# Single-residue swaps in a minibinder against a DjlA domain-containing protein

The binder covered a mostly helical surface of the co-chaperone DjlA N-terminal domain-containing protein from Hyphomicrobiales. On this surface, a tryptophan, a histidine, a valine and a leucine lay among several arginines and acidic residues. The 69-residue minibinder met them with two helices.

Target sequence: MLEQIRAFLSNLQGDNQRSGPDASDPDVAAVALFYHVIGADGVVDEAEAEALKTMIAEEYADSGNSAKVLLEAGEAADRESVDLYSFTSVLNRSLDPEAKVHFIELLWRLAYADGHRHELEDHVVWRISDLMGVSSRDRVLARQRALKDAGIHGGEHESDGV

Starting binder sequence: SNEREAVARDMIREGRYILREIRKLGASEREIRRIKRKLYAEFKGIREEFKGSPELVREIDEFLEELRQ

The predicted pose of the binder on its target:
């Protein structure tokens, strides 16, 4: 009886044996959202995968967990959940408004890591921004910074066929 | 200020694009109306900010009308 309940709870939390972090940790929730963005079209680009590893090592260096642990926990959390609301709710409770905008910029940087704009990933970042209450102005400014950093000329209008 | 106007135009373009795409991705009419209301409130404020830019005000007013439909 108790072993069946424990097995059920373990399945809800993935392969986490209580020794590693889960999605109630804001850093794990953030990494789960990163995985959701790069997997939006069903194909993870090698450049995006490498950019994610670099980003976690740089932006989450002061986390209580190593980049490897965060990557494994975040991937597991994204695999087990299709509901962006739960991950964004964790971040909404832990991030102030400035940190939320920075997080949205990180999502854009990841989405453009291969030097191209991807329409499905753009939509996913927009949905995350909406759930986090980030304004359209701040989302657009963050996107423009990320495009500039990637060497993509954002703000070009209708000549690109969009 | 020219940069600020370019951001406002980019926001209009993005808003139109997102509304088209979320319908294709299965957003309900209730969710679309929620997003339109949020955009409407934002662009009402942007319109006030850019009162001195008649061309941009016209572009904003056109988008606000689209959001009412």
């Amino acid at each position: 009886m108790l072993e069946q309940i424990r097995a059920f709870l373990s399945n809800l939390q993935g392969d986490n044996q209580r020794s590693g972090p889960d999605a109630s940790d804001p850093d794990v929730a953030a990494v789960a959202l990163f995985y959701h963005v790069i997997g939006a079209d069903g194909v993870v680009d090698e450049a995006e995968a490498e950019a994610l590893k670099t980003m976690i090592a740089e932006e989450y260096a002061d986390s209580g967990n190593s980049a490897k642990v965060l990557l494994e926990a975040g991937e597991a959390a994204d695999r087990e959940s299709v509901d962006l609301y739960s991950f964004t709710s964790v971040l909404n409770r832990s991030l102030d408004p400035e940190a939320k905008v920075h997080f949205i910029e990180l999502l854009w940087r990841l989405a453009y890591a291969d030097g191209h704009r991807h329409e499905l990933e753009d939509h996913v970042v927009w949905r995350i921004s909406d759930l986090m209450g980030v304004s359209s102005r701040d989302r657009v400014l963050a996107r423009q910074r990320a495009l500039k950093d990637a060497g993509i000329h954002g703000g070009e209008h209708e000549s690109d066929g969009v | 200020s020219n940069e600020r106007e370019a951001v406002a135009r980019d926001m209009i373009r993005e808003g139109r694009y997102i509304l088209r795409e979320i319908r294709k991705l299965g957003a309900s009419e209730r969710e679309i109306r929620r997003i339109k209301r949020k955009l409407y409130a934002e662009f009402k404020g942007i319109r006030e900010e850019f009162k001195g830019s008649p061309e941009l005000v016209r572009e904003i007013d056109e988008f606000l009308e689209e959001l009412r439909q």

All structures and binding effects described here were computed, not measured. Each variant carried one swap and was compared with the baseline, meaning the best design up to that point.

## 1. Ile35Val

Carrying Ile35Val, the binder was predicted to bind about as well as the starting design, which remained the baseline. Ile35, on binder helix 2, rested against target Trp126, and valine did the same. The methyl group that valine lacks apparently contributed little.

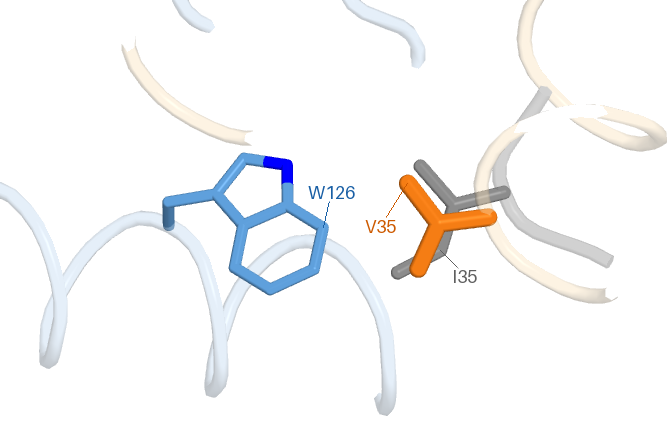
Ile35Val beside target Trp126, with the old side chain in gray, the new one in orange and the target residue in blue. Dashes in these pictures mark polar contacts in a single prediction; the discussion ignores those that don't recur across predictions.

## 2. Lys38His

The computed binding outcome for Lys38His, relative to the baseline, was a loss. Lys38 on binder helix 2 formed a salt bridge with target Asp130, whereas histidine only grazed that residue. Being shorter and mostly uncharged at neutral pH, histidine was probably a poor partner for the carboxylate.

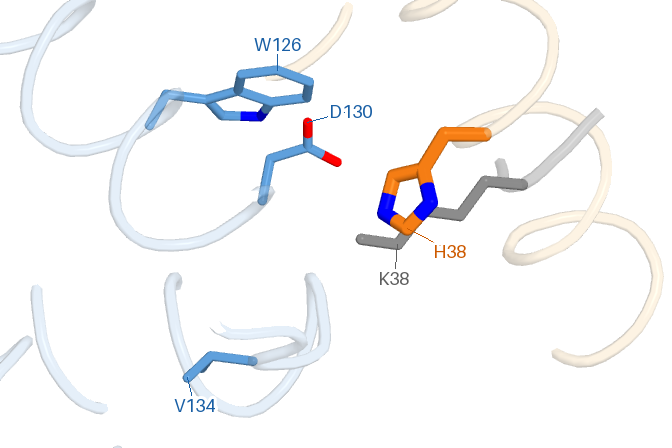
Lys38His with target Trp126, Asp130 and Val134.

## 3. Asp10Glu

Adding Asp10Glu to the binder was predicted to make binding tighter. At this position on helix 1, both acids lay against target Val140, formed a salt bridge with target Arg143 and hydrogen-bonded to target Gln144. The contacts alone therefore did not explain the gain, although glutamate's extra methylene may have let it reach the same partners with less strain. The swap was carried forward.

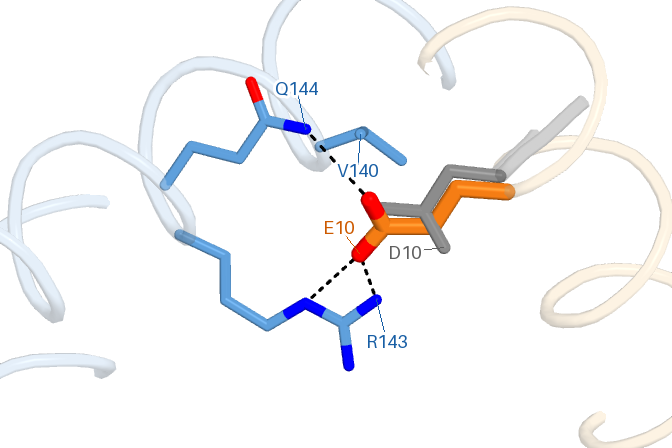
Asp10Glu with target Val140, Arg143 and Gln144.

## 4. Ile35Val alongside Glu10

According to the prediction, the Ile35Val variant bound no differently from the baseline that now held Glu10. Valine again preserved the contact with target Trp126. Binder Glu42 lost its packing against target Ser136, at no evident cost. Isoleucine was retained.

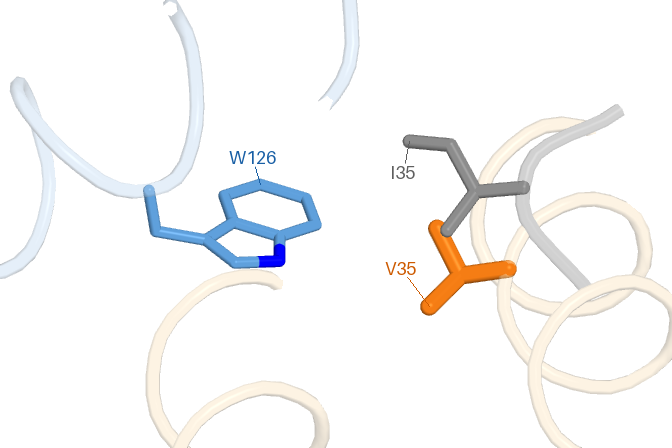
Ile35Val next to target Trp126.

## 5. Arg34Lys

When Arg34Lys was introduced, modelled binding weakened. Arg34 on binder helix 2 had formed a salt bridge with target Asp130, but lysine found no stable partner. Binder Lys38 also lost a hydrogen bond to the backbone of that aspartate. Positive charge alone thus seemed insufficient, and arginine's longer reach and broad guanidinium group probably mattered.

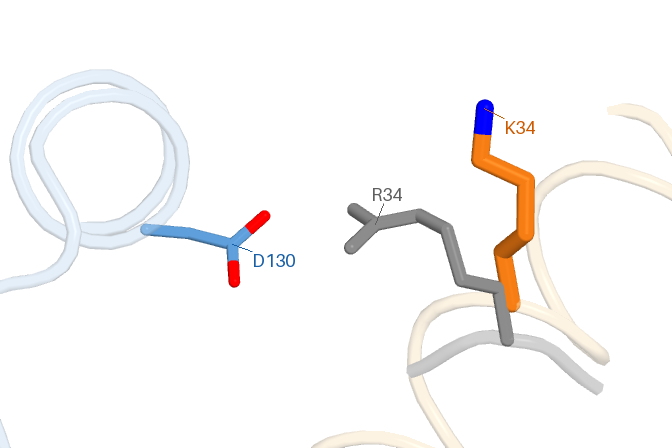
Arg34Lys with target Asp130.

## 6. Ile22Leu

With Ile22Leu, the design was predicted to be a stronger binder than the baseline. Ile22 on binder helix 1 had leaned on target His123, while leucine instead brushed target Trp126. Farther along the helix, binder Glu14 gained packing against target Trp126 and Arg139. Because leucine's own contact was so light, the benefit may have come from a subtle resettling of the helix, or from leucine's greater helix propensity. Leu22 joined Glu10 in the baseline.

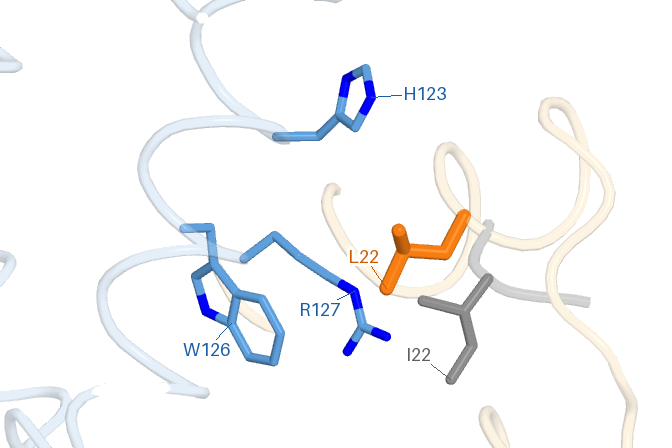
Ile22Leu with target His123, Trp126 and Arg127.

## 7. Met11Tyr

Against the baseline, the predicted outcome for Met11Tyr was a large loss. Met11 on binder helix 1 had nestled among target Ser136, Arg137 and Val140. With tyrosine, the binder could not be placed reliably on the target, so no new contacts could be assigned. A rigid, bulky ring with a polar tip plausibly did not fit where the flexible, nonpolar methionine had.

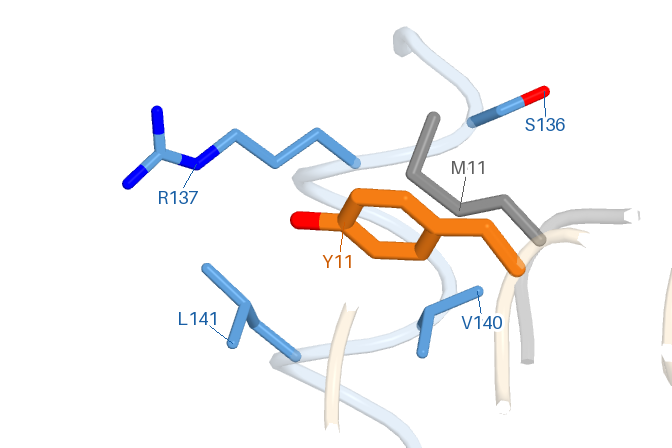
Met11Tyr with target Ser136, Arg137, Val140 and Leu141.

## 8. Glu10Gly

Adding Glu10Gly was expected to make binding far weaker. In the baseline, binder Glu10 lay against target Val140 and paired with target Arg143, but the glycine variant yielded no dependable model of the complex. Glycine has no side chain to supply either interaction and also tends to destabilize helices. Either effect could have contributed.

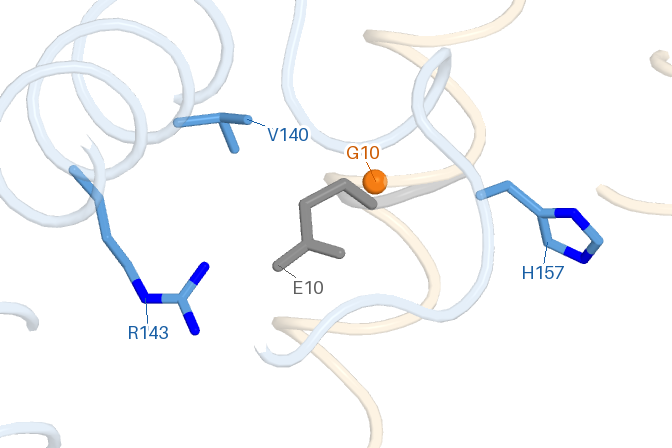
Glu10Gly with target Val140, Arg143 and His157.

## 9. Lys38Leu

In the prediction, the Lys38Leu variant bound far worse than the baseline. Binder Lys38 had held target Asp130 through both a salt bridge and a hydrogen bond to its backbone. A leucine side chain can make neither, and the variant's position on the target was uncertain. Together with the histidine result, this suggested that the site needed a long, positively charged side chain.

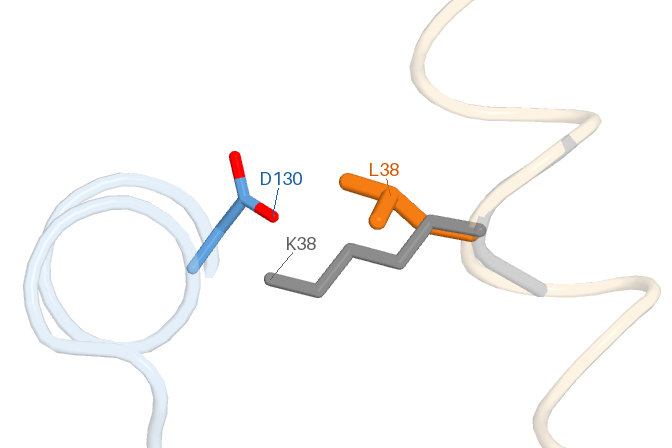
Lys38Leu with target Asp130, the variant superimposed on the earlier design's pose.

## 10. Arg13Glu

When Arg13Glu was introduced, computed binding stayed about the same. Arg13 on binder helix 1 made only glancing contact with target His157, and glutamate made no lasting contact at all. Tolerance of a full charge reversal was consistent with a position at the margin of the interface. The baseline kept arginine.

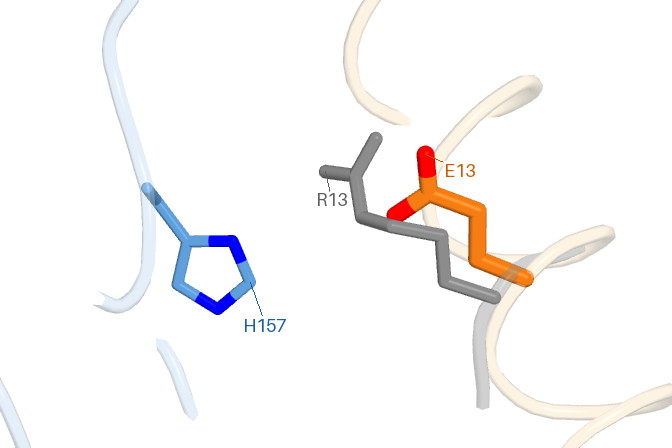
Arg13Glu with target His157.

## 11. Glu21Leu

Carrying Glu21Leu, the binder was predicted to bind more strongly than the baseline. Glu21 on binder helix 1 had touched target His123 but also placed its negative charge near target Glu119. Leucine packed against both residues, probably replacing a repulsion with a useful nonpolar contact.

Elsewhere, binder Tyr17 gained a hydrogen bond to target Asp122, and binder Leu22 settled against target Trp126. Binder Glu14 lost its contact with that tryptophan, and binder Lys38 lost its hydrogen bond to the backbone of target Asp130. Leu21 was carried forward with Glu10 and Leu22.

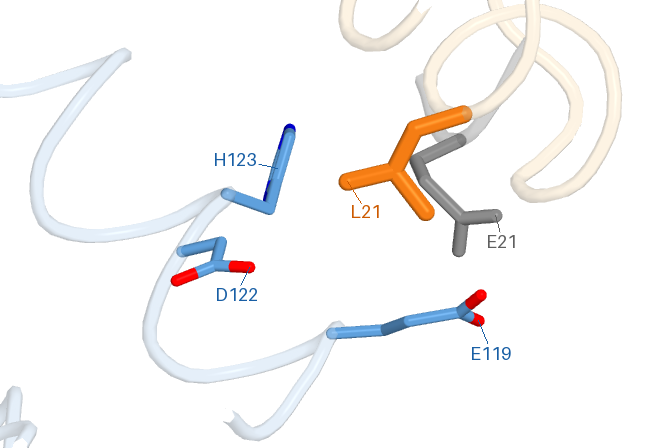
Glu21Leu with target Glu119, Asp122 and His123.

## 12. Met11Gln

The modelled outcome for Met11Gln, compared with the new baseline, was a large loss. Glutamine kept methionine's contacts with target Ser136, Arg137 and Val140 and even added a hydrogen bond to the serine. However, binder Glu10 lost its hydrogen bond to target Gln144, and binder Leu22 no longer packed against target Trp126. Removing water from a polar amide may have cost more than the new bond returned. Taken with the tyrosine variant, this pointed to a need for both a slender shape and nonpolar character.

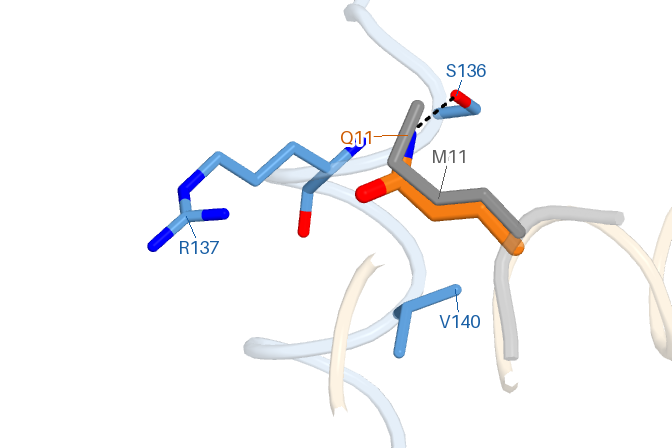
Met11Gln with target Ser136, Arg137 and Val140.

## 13. Glu14Gln

Adding Glu14Gln was predicted to make binding weaker. Glu14 on binder helix 1 had lain against target Arg139 and Val140, forming a salt bridge with the arginine. Glutamine hydrogen-bonded to that arginine instead and touched target Val140 and Val162, while the bond between binder Glu10 and target Gln144 disappeared. Since the two side chains are nearly the same size, the missing charge was the likely cause.

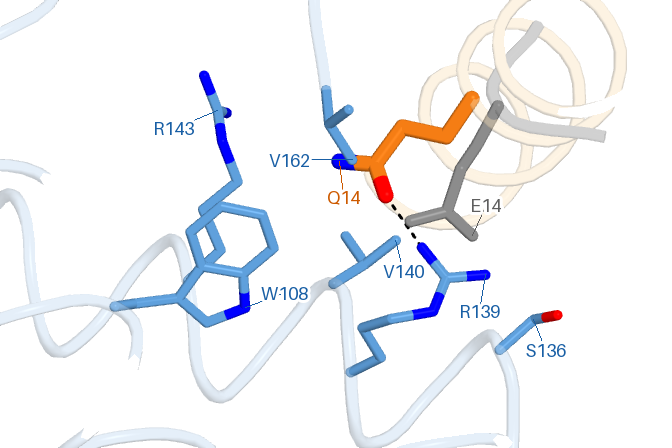
Glu14Gln with target residues including Arg139, Val140, Arg143 and Val162.

## 14. Glu49Tyr

According to the prediction, the Glu49Tyr variant bound worse than the baseline. Glu49 on binder helix 2 had formed a salt bridge with target Arg137, whereas tyrosine made no persistent contact with the target. The hydrogen bond from binder Glu10 to target Gln144 was again lost. The neutral ring seemingly offered nothing to replace the ion pair.

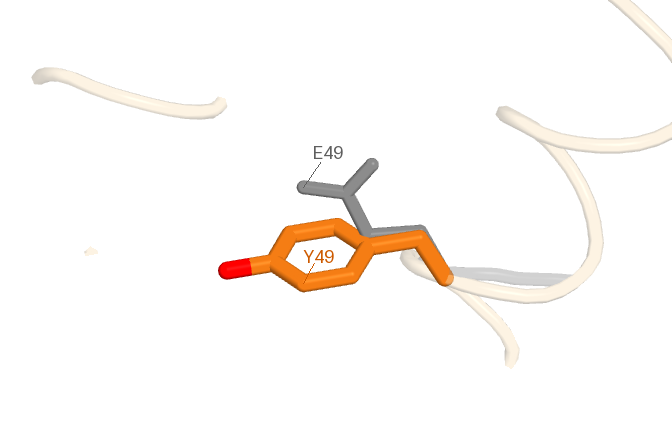
Glu49Tyr, with the old binder superimposed on the new pose and no target residue near enough to be drawn.

## 15. Glu49Ile

When Glu49Ile was introduced, predicted binding weakened sharply. Like tyrosine, isoleucine gave up the salt bridge to target Arg137 without finding another steady contact, and binder Glu10 lost its bond to target Gln144. Both results suggested that an acid was preferred at binder position 49. The contacts did not explain why isoleucine cost more.

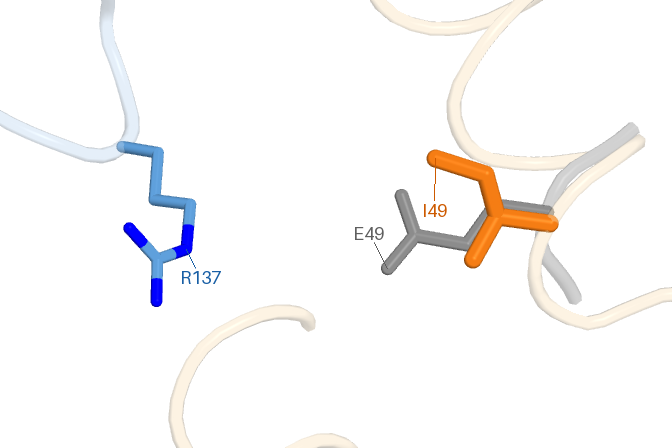
Glu49Ile with target Arg137.

## 16. Glu14Lys

With Glu14Lys, the design was predicted to be a much weaker binder than the baseline. The swap removed the acid that had paired with target Arg139, and no trustworthy bound arrangement emerged. Lysine would have brought a positive charge near target Arg139 and Arg143, probably turning attraction into repulsion. The order at this position, acid above neutral amide above base, fitted that reading.

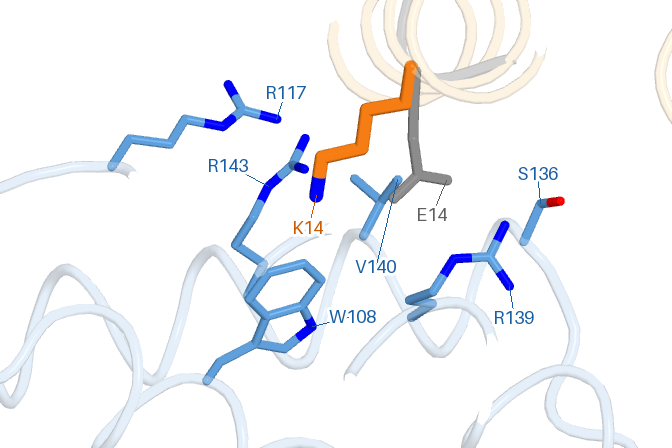
Glu14Lys with target residues including Arg117, Arg139, Val140 and Arg143, the variant superimposed on the earlier design's pose.

## The best design and what the target favored

The best design overall combined Asp10Glu, Glu21Leu and Ile22Leu. It was predicted to bind far better than the starting design, and its interface was modelled with confidence.

Final binder sequence: SNEREAVAREMIREGRYILRLLRKLGASEREIRRIKRKLYAEFKGIREEFKGSPELVREIDEFLEELRQ

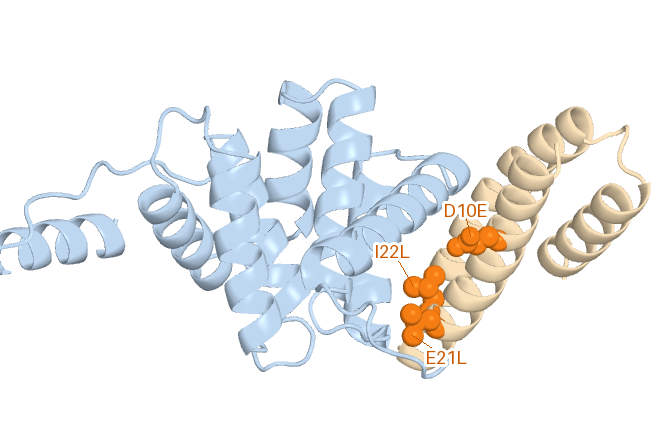
The final complex, with the target in pale blue, the binder in pale orange and the side chains that differ from the start as orange spheres.

The predictions favored a binder that answered the target's charges with side chains of suitable reach. Glutamates at binder positions 10, 14 and 49 paired with target Arg143, Arg139 and Arg137, respectively, while binder Arg34 and Lys38 converged on target Asp130.

They also favored well-fitted nonpolar side chains: methionine at binder position 11 against target Ser136, Arg137 and Val140, leucine at 21 against target Glu119 and His123, and leucine at 22 beside target Trp126. Binder position 35 accepted isoleucine or valine, and position 13 accepted either charge.

By the same predictions, the binder features to avoid were an acid at position 21, a bulky or polar residue at 11, glycine at 10, and any loss or reversal of charge in the salt bridges tested. Even conservative swaps deserved care, since glutamate improved on aspartate at position 10, while lysine fell short of arginine at 34.